Sequence edits to a minibinder against Cas2

The target is the CRISPR-associated endoribonuclease Cas2 from Peptostreptococcaceae.

Target sequence: MFVWVIYDIKLNKTRNRVIKQCKKYGLYRVQKSVFFGDIDLKALGSLKVLIRYIIDFKEDSVYVFPMTKKHLDEARFIGLSFDKSLVTGQTESIFF

Starting binder sequence: SEEEKRVEIVLLLVKLDKLLRKIRDYQRAGRGDPAYIARLKDLARIILRKLREAYERSGLDDPELREEFEETEREAEEVINS

Predicted complex (target, then binder):
Amino acid sequence: MFVWVIYDIKLNKTRNRVIKQCKKYGLYRVQKSVFFGDIDLKALGSLKVLIRYIIDFKEDSVYVFPMTKKHLDEARFIGLSFDKSLVTGQTESIFF
Amino acid sequence: SEEEKRVEIVLLLVKLDKLLRKIRDYQRAGRGDPAYIARLKDLARIILRKLREAYERSGLDDPELREEFEETEREAEEVINS
């Protein structure tokens, strides 16, 4: 399943741990505080548990939300952006 | 499983780091009860022992985890012995 992980984390060490876990689970860093990729349900469950323990609930936030393949195909990345083909395995035109 | 072992180690790393930060904050602020700080250091020793045991028993070949473990171990020893 395709998943977005978007975070706002105060402490650098905390933020770096979340970054390392997102990368370990195969997500791509598409912007400074944004990860996106394809992940199975069991792996996503583990990632959510890790994030829950890593962050400070009073100061940090992490949004984890799914995206269907259909919605990804319809999505437009405007400006300097992540290449969707890294996740889909297909080359898609981003020119209009 | 390797995933379960890695999760256990990461959770212990996080728990220890939060405790070490709490100890440093109390020391830096000039607050406090030295007996309370000593008890926090005793707890940090217990968590560090559990972390070492979990890491050694894991048998994981994970360079990033090893780096994080070694850094955290060094920081724990510095704080405990401060």

All structures and binding effects described here are predicted by computation and have not been measured in a laboratory.

The first mutant changes leucine 13 to glycine and aspartate 17 to glutamine in the binder's first helix. In the starting design, which serves as the initial reference, Leu13 grazes target Arg17, while Asp17 forms salt bridges with target Lys13 and Arg17. Per the model, the pair probably impairs recognition of the target. No reliable bound structure emerges. Lost charge pairing or a helix loosened by glycine could be responsible.

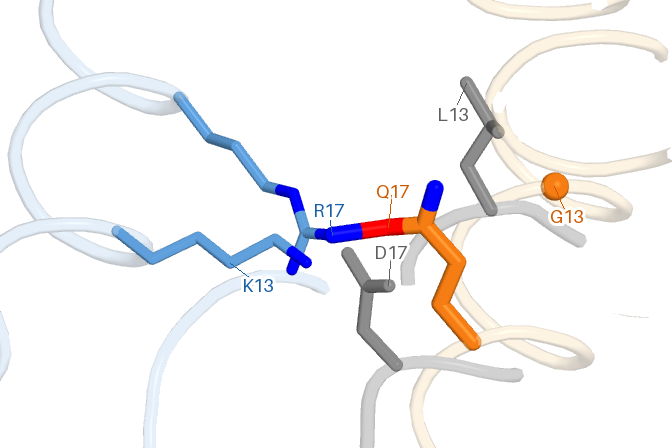
Aspartate 17 to glutamine and leucine 13 to glycine near target Lys13 and Arg17, with old side chains gray, new ones orange and target residues blue. These views use one predicted model apiece and draw its polar contacts as dashes; the discussion ignores those that don't recur across predictions.

The next mutant changes valine 7 to isoleucine, at a first-helix position resting against target Leu50. When this edit is introduced, the predicted complex is tighter, and the mutant becomes the reference. Ile7 touches the same leucine, and its extra carbon probably fills out the hydrophobic contact.

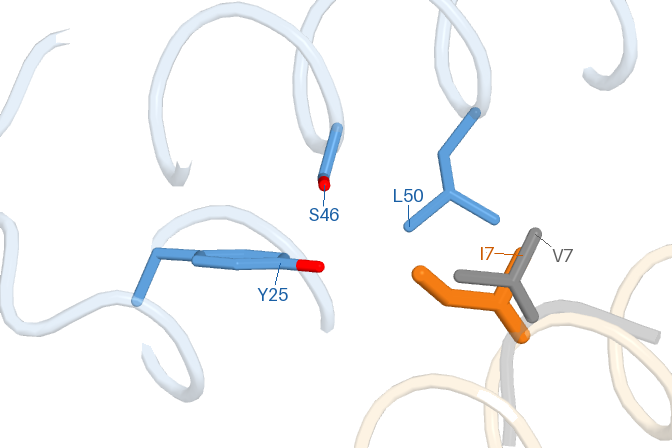
Valine 7 to isoleucine, with target Tyr25, Ser46 and Leu50.

Lysine 18 to alanine is then combined with aspartate 62 to serine. The binder's Lys18 hydrogen bonds to the backbone of target Tyr53 and Ile55, and Asp62, in a loop, pairs with target Lys24. Against the reference, this mutant loses heavily on predicted affinity. Its position on the target is uncertain. Both edits remove a charged anchor, so neither can be singled out.

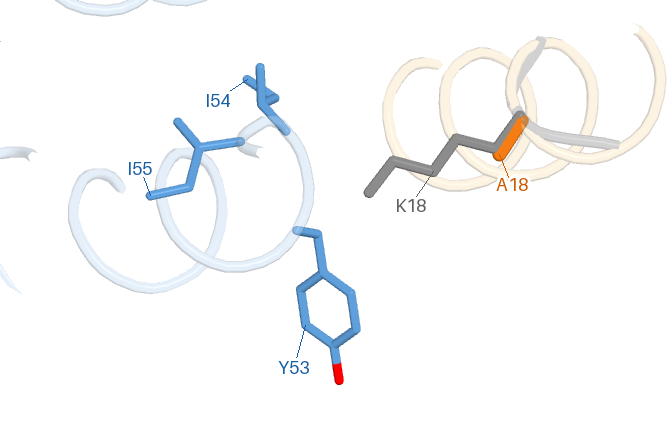
Lysine 18 to alanine, superimposed on the reference pose, with target Tyr53, Ile54 and Ile55.

Leucine 11 to isoleucine alters a first-helix residue lying against target Leu50 and Tyr53. This mutant gains predicted affinity and replaces the reference. Ile11 keeps only the Tyr53 contact, so the contacts do not explain the gain.

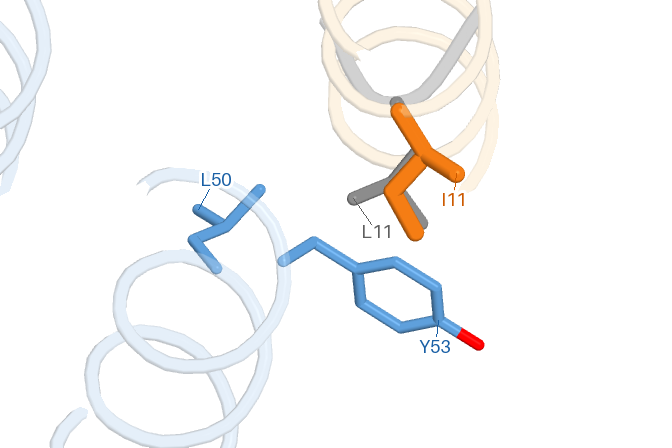
Leucine 11 to isoleucine, with target Leu50 and Tyr53.

Arginine 6 to glutamate reverses a charge early in the first helix. In the reference, Arg6 hydrogen bonds to target Gln21 and Tyr25 and leans on target Lys24. From that baseline, the edit lowers computed affinity. Glu6 forms a salt bridge with Lys24 but gives up the hydrogen bonds and the packing. Complementing a nearby charge apparently fails to repay what the longer side chain provides.

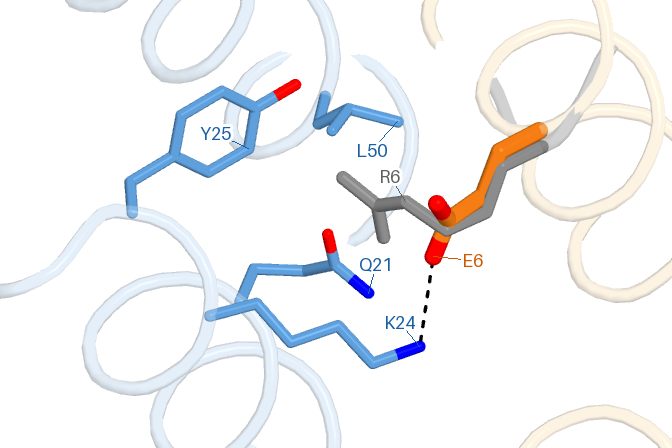
Arginine 6 to glutamate, with target Gln21, Lys24, Tyr25 and Leu50.

The following mutant changes valine 14 to alanine and glutamate 64 to aspartate. The binder's Val14 sits against target Arg17 and Ile54, whereas Glu64, in the third helix, has no lasting contact. This form is predicted to grip the target more tightly and becomes the reference. Ala14 retains Ile54, and Asp64 brushes target Lys20. Binder Val10 also reaches target Gln21 and Ile54, and binder Asp17 settles against target Lys13. A smaller residue may let the first helix sit closer, although the two edits are not separated.

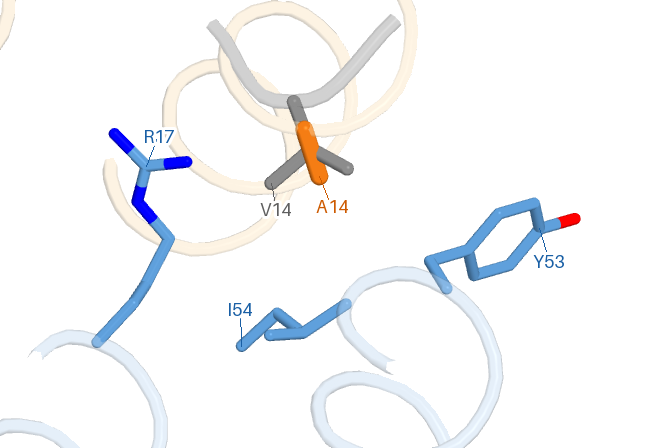
Valine 14 to alanine, with target Arg17, Tyr53 and Ile54.

Isoleucine 7 to tyrosine and lysine 18 to tyrosine together replace the binder residues that touch target Leu50 and the backbone of target Tyr53 and Ile55. Per the model, they probably impair recognition severely, and no dependable binding arrangement is found. A ring may be too bulky at position 7, and tyrosine is unlikely to reproduce the lysine's hydrogen bonds.

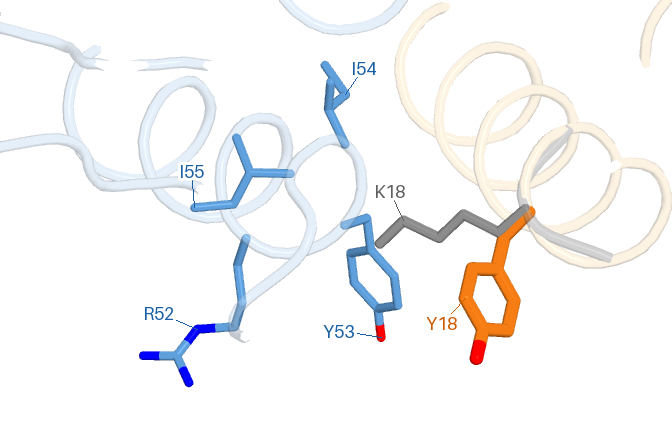
Lysine 18 to tyrosine, superimposed on the reference pose, with target Arg52, Tyr53, Ile54 and Ile55.

Arginine 6 to histidine is paired with lysine 18 to leucine. The original residues hydrogen bond to the target, Arg6 at Gln21 and Tyr25 and Lys18 at the backbone of Tyr53 and Ile55. With these edits, the modelled complex is much weaker. His6 still lies against target Lys24, and Leu18 only skims Tyr53. The hydrogen bonds vanish at both sites, which plausibly accounts for the loss.

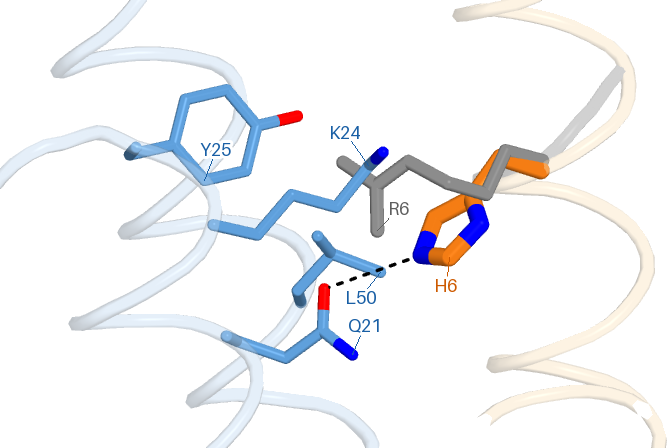
Arginine 6 to histidine, with target Gln21, Lys24, Tyr25 and Leu50.

Arginine 6 to tyrosine, made alone, again replaces the partner of target Gln21, Lys24 and Tyr25. This mutant roughly ties with the reference on predicted affinity and is not carried forward. Tyr6 hydrogen bonds to Gln21 and packs against both Gln21 and Lys24, while binder Glu3 gains a hydrogen bond to target Ser46. Position 6 therefore seems to need reach and polar contact more than positive charge.

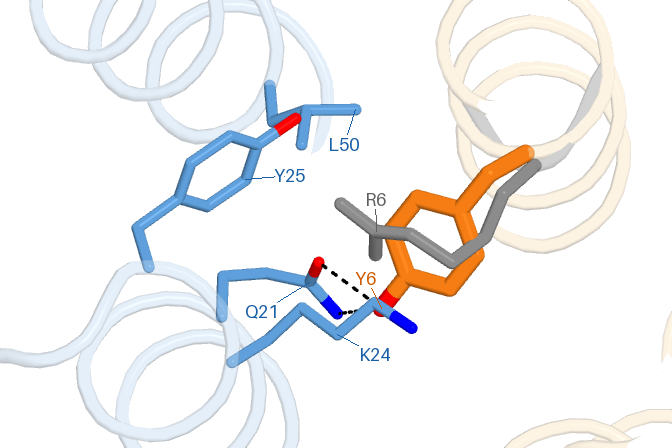
Arginine 6 to tyrosine, with target Gln21, Lys24, Tyr25 and Leu50.

Isoleucine 7 to methionine changes the binder residue resting on target Leu50. The mutant gains computed affinity and is adopted as the reference. Met7 spreads across target Ser46, Val49 and Leu50, probably because its flexible, unbranched chain can follow the helix surface. Binder Ile11 now meets Leu50, and binder Glu3 adds packing against target Tyr25 and a hydrogen bond to Ser46. These gains apparently outweigh the loss of the binder's Arg6 hydrogen bonds.

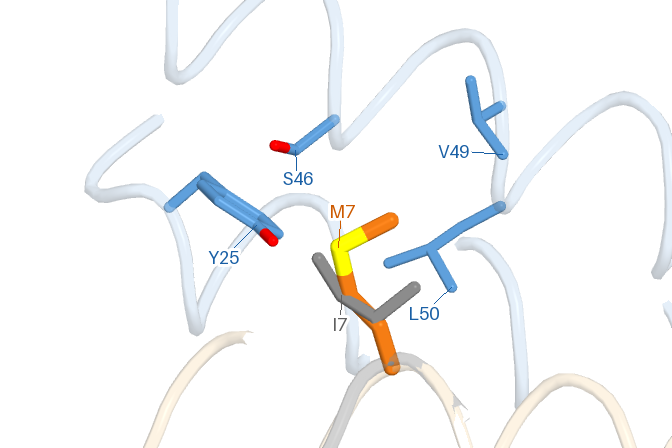
Isoleucine 7 to methionine, with target Tyr25, Ser46, Val49 and Leu50.

Aspartate 17 to glutamate lengthens the binder's partner for target Lys13 and Arg17 by one methylene group. Relative to the reference, the edit sharply lowers predicted affinity. Both salt bridges survive, but other contacts held by the reference disappear: binder Ala14 with target Tyr53, binder Glu67 with target Lys20, and the packing of binder Glu68 against target Arg17. The longer acid may keep its partners only by displacing the binder.

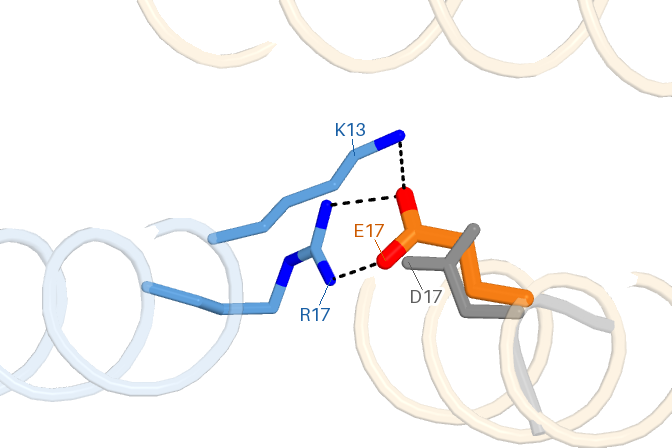
Aspartate 17 to glutamate, with target Lys13 and Arg17.

Glutamate 3 to arginine is combined with aspartate 17 to threonine. The binder's Glu3 hydrogen bonds to target Tyr25 and Ser46, and Asp17 bridges target Lys13 and Arg17. This form is expected to grip far less tightly, and the model cannot place it with confidence. Removing acids and adding a base probably suits this positively charged face poorly, though each edit's share is unknown.

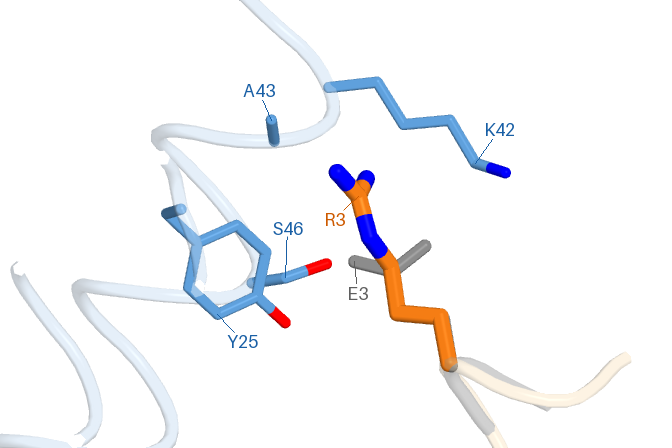
Glutamate 3 to arginine, superimposed on the reference pose, with target Tyr25, Lys42, Ala43 and Ser46.

Aspartate 17 to tyrosine puts an aromatic ring in place of the acid that pairs with target Lys13 and Arg17. Per the model, this edit probably impairs recognition greatly. No trustworthy complex is obtained. Taken with the glutamate result, this suggests that the site requires both negative charge and a short side chain.

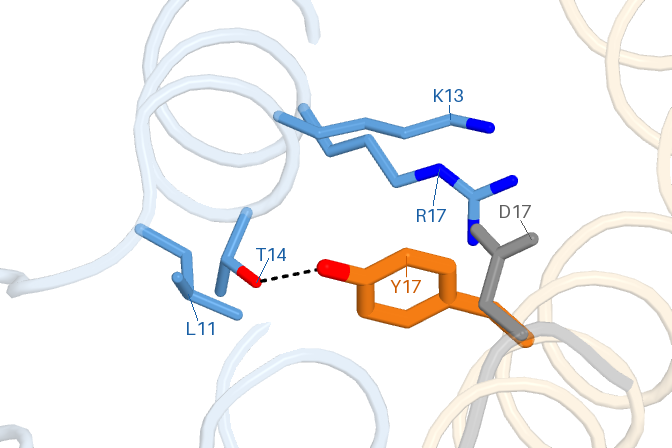
Aspartate 17 to tyrosine, with target Leu11, Lys13, Thr14 and Arg17.

Another mutant changes methionine 7 to isoleucine and valine 10 to isoleucine. The binder's Met7 covers target Ser46, Val49 and Leu50, and Val10 nestles among target Arg17, Gln21, Leu50 and Ile54. When both edits are introduced, the predicted complex is much weaker. Ile7 keeps only Leu50, Ile10 keeps only Leu50 and Ile54, and binder Ile11 and Ala14 also lose contacts. Reverting position 7 probably costs something, and the larger residue at position 10 may prop the helices apart.

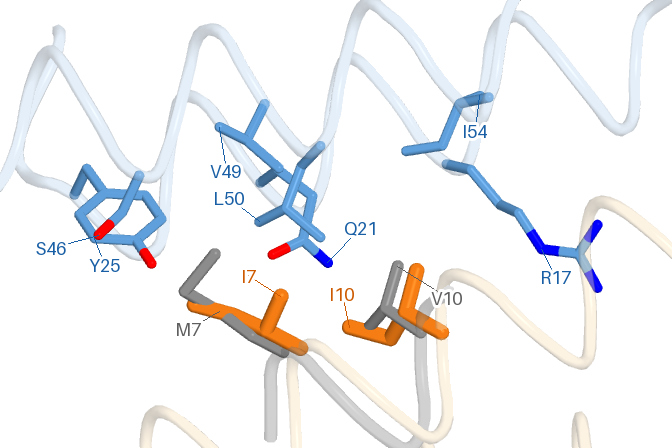
Valine 10 to isoleucine and methionine 7 to isoleucine, with target Arg17, Gln21, Tyr25, Ser46, Val49, Leu50 and Ile54.

Alanine 14 to tyrosine enlarges a binder residue that now touches target Tyr53 and Ile54. Against the reference, this mutant loses by a wide margin on predicted affinity. It has no well-defined docking position, most likely because the ring cannot fit where the helix approaches the target so closely.

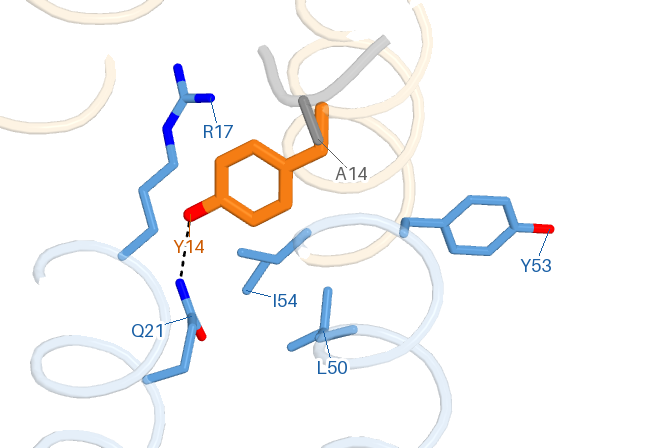
Alanine 14 to tyrosine, with target Arg17, Gln21, Leu50, Tyr53 and Ile54.

Methionine 7 to isoleucine is next paired with lysine 18 to aspartate. The binder's Met7 spans target Ser46, Val49 and Leu50, while Lys18 engages the backbone of target Tyr53 and Ile55. This mutant suffers a large loss of computed affinity. Ile7 no longer reaches Val49, and Asp18 makes no persistent contact, although binder Arg6 recovers its hydrogen bonds. Aspartate cannot donate hydrogen bonds as lysine does, which probably compounds the reversion at position 7.

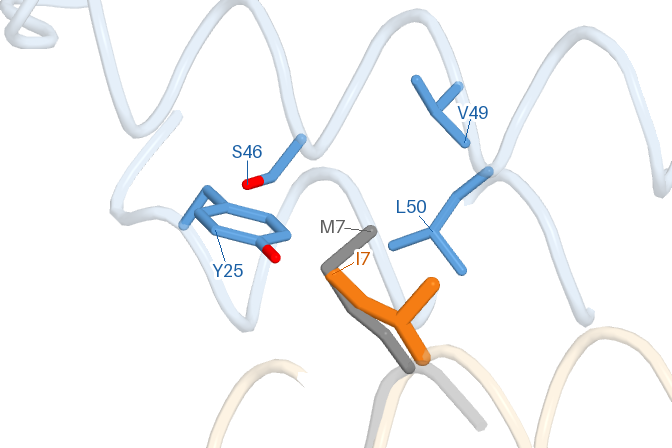
Methionine 7 to isoleucine, with target Tyr25, Ser46, Val49 and Leu50.

Leucine 43 to glutamate, in the second helix, is combined with glutamate 68 to aspartate, in the third. The binder's Leu43 has no stable target contact, whereas Glu68 packs and forms salt bridges with target Arg17 and Lys20. The pair raises predicted affinity above the baseline and yields a new reference. Glu43 stays off the interface, and Asp68 keeps both partners. Binder Arg21 gains salt bridges with target Asp56 and Glu59, and binder Thr72 switches its hydrogen bond from target Lys13 to Arg17, while Glu3 and Val10 shed some packing. The shorter acid may allow better seating, but the added negative charge could also help.

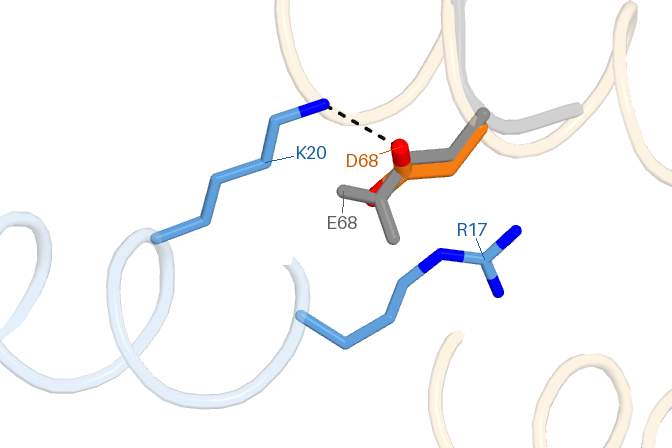
Glutamate 68 to aspartate, with target Arg17 and Lys20.

Alanine 14 to isoleucine places a branched side chain at the binder position facing target Tyr53 and Ile54. This form is predicted to grip the target far less tightly. Ile14 retains both neighbours, but binder Val10 loses target Gln21 and Ile54, and binder Arg21 loses target Asp56. The extra bulk probably wedges the helix away from the surface.

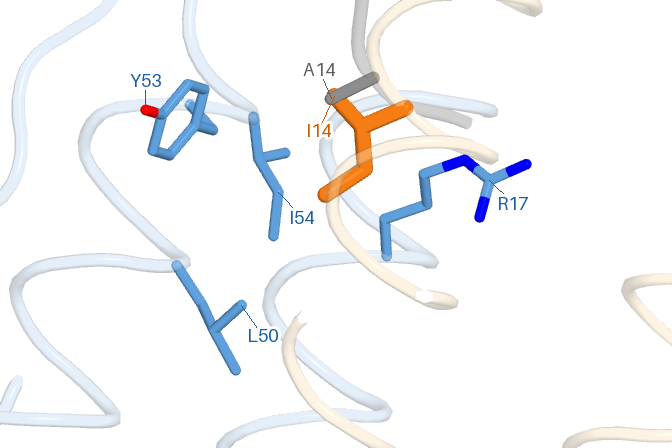
Alanine 14 to isoleucine, with target Arg17, Leu50, Tyr53 and Ile54.

The best design overall is therefore the reference carrying Met7, Ile11, Ala14, Glu43, Asp64 and Asp68. Its interface is modelled with confidence, and its predicted binding is far stronger than that of the starting design.

Final binder sequence: SEEEKRMEIVILLAKLDKLLRKIRDYQRAGRGDPAYIARLKDEARIILRKLREAYERSGLDDPDLREDFEETEREAEEVINS

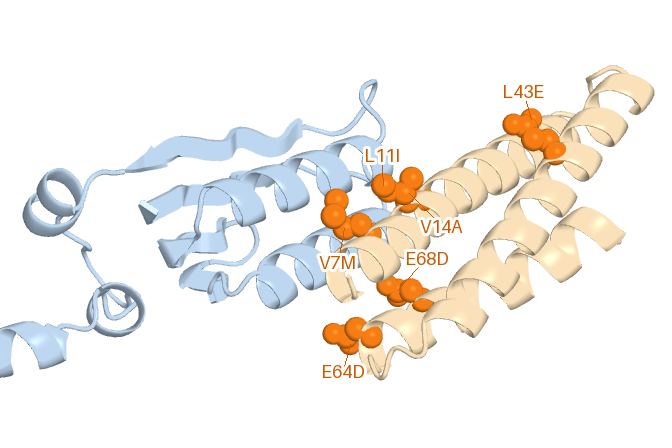
The final complex, with the target pale blue, the binder pale orange and side chains that differ from the start shown as orange spheres.

The predictions favor a binder whose first helix lies close against the hydrophobic patch formed by target Val49, Leu50, Tyr53 and Ile54. This fit is best served by flexible methionine at position 7, isoleucine at 11 and small alanine at 14, with valine retained at 10. Position 6 accepts arginine or tyrosine, both able to hydrogen bond to target Gln21 and pack against Lys24. Lysine is worth keeping at 18 for its bonds to the target backbone, although every replacement there comes with a second edit.

Around this patch, the predictions favor acids facing the target's Lys13, Arg17, Lys20 and Lys24. The binder supplies them at positions 17, 62, 67, 68, 71 and 75, while its Arg21 pairs with target Asp56 and Glu59. The changes to avoid are bulk at position 14, glutamate at 6, and lengthening or neutralizing Asp17. Matching charge appears useful on this target only when the side chain also has the size and reach to preserve the surrounding contacts.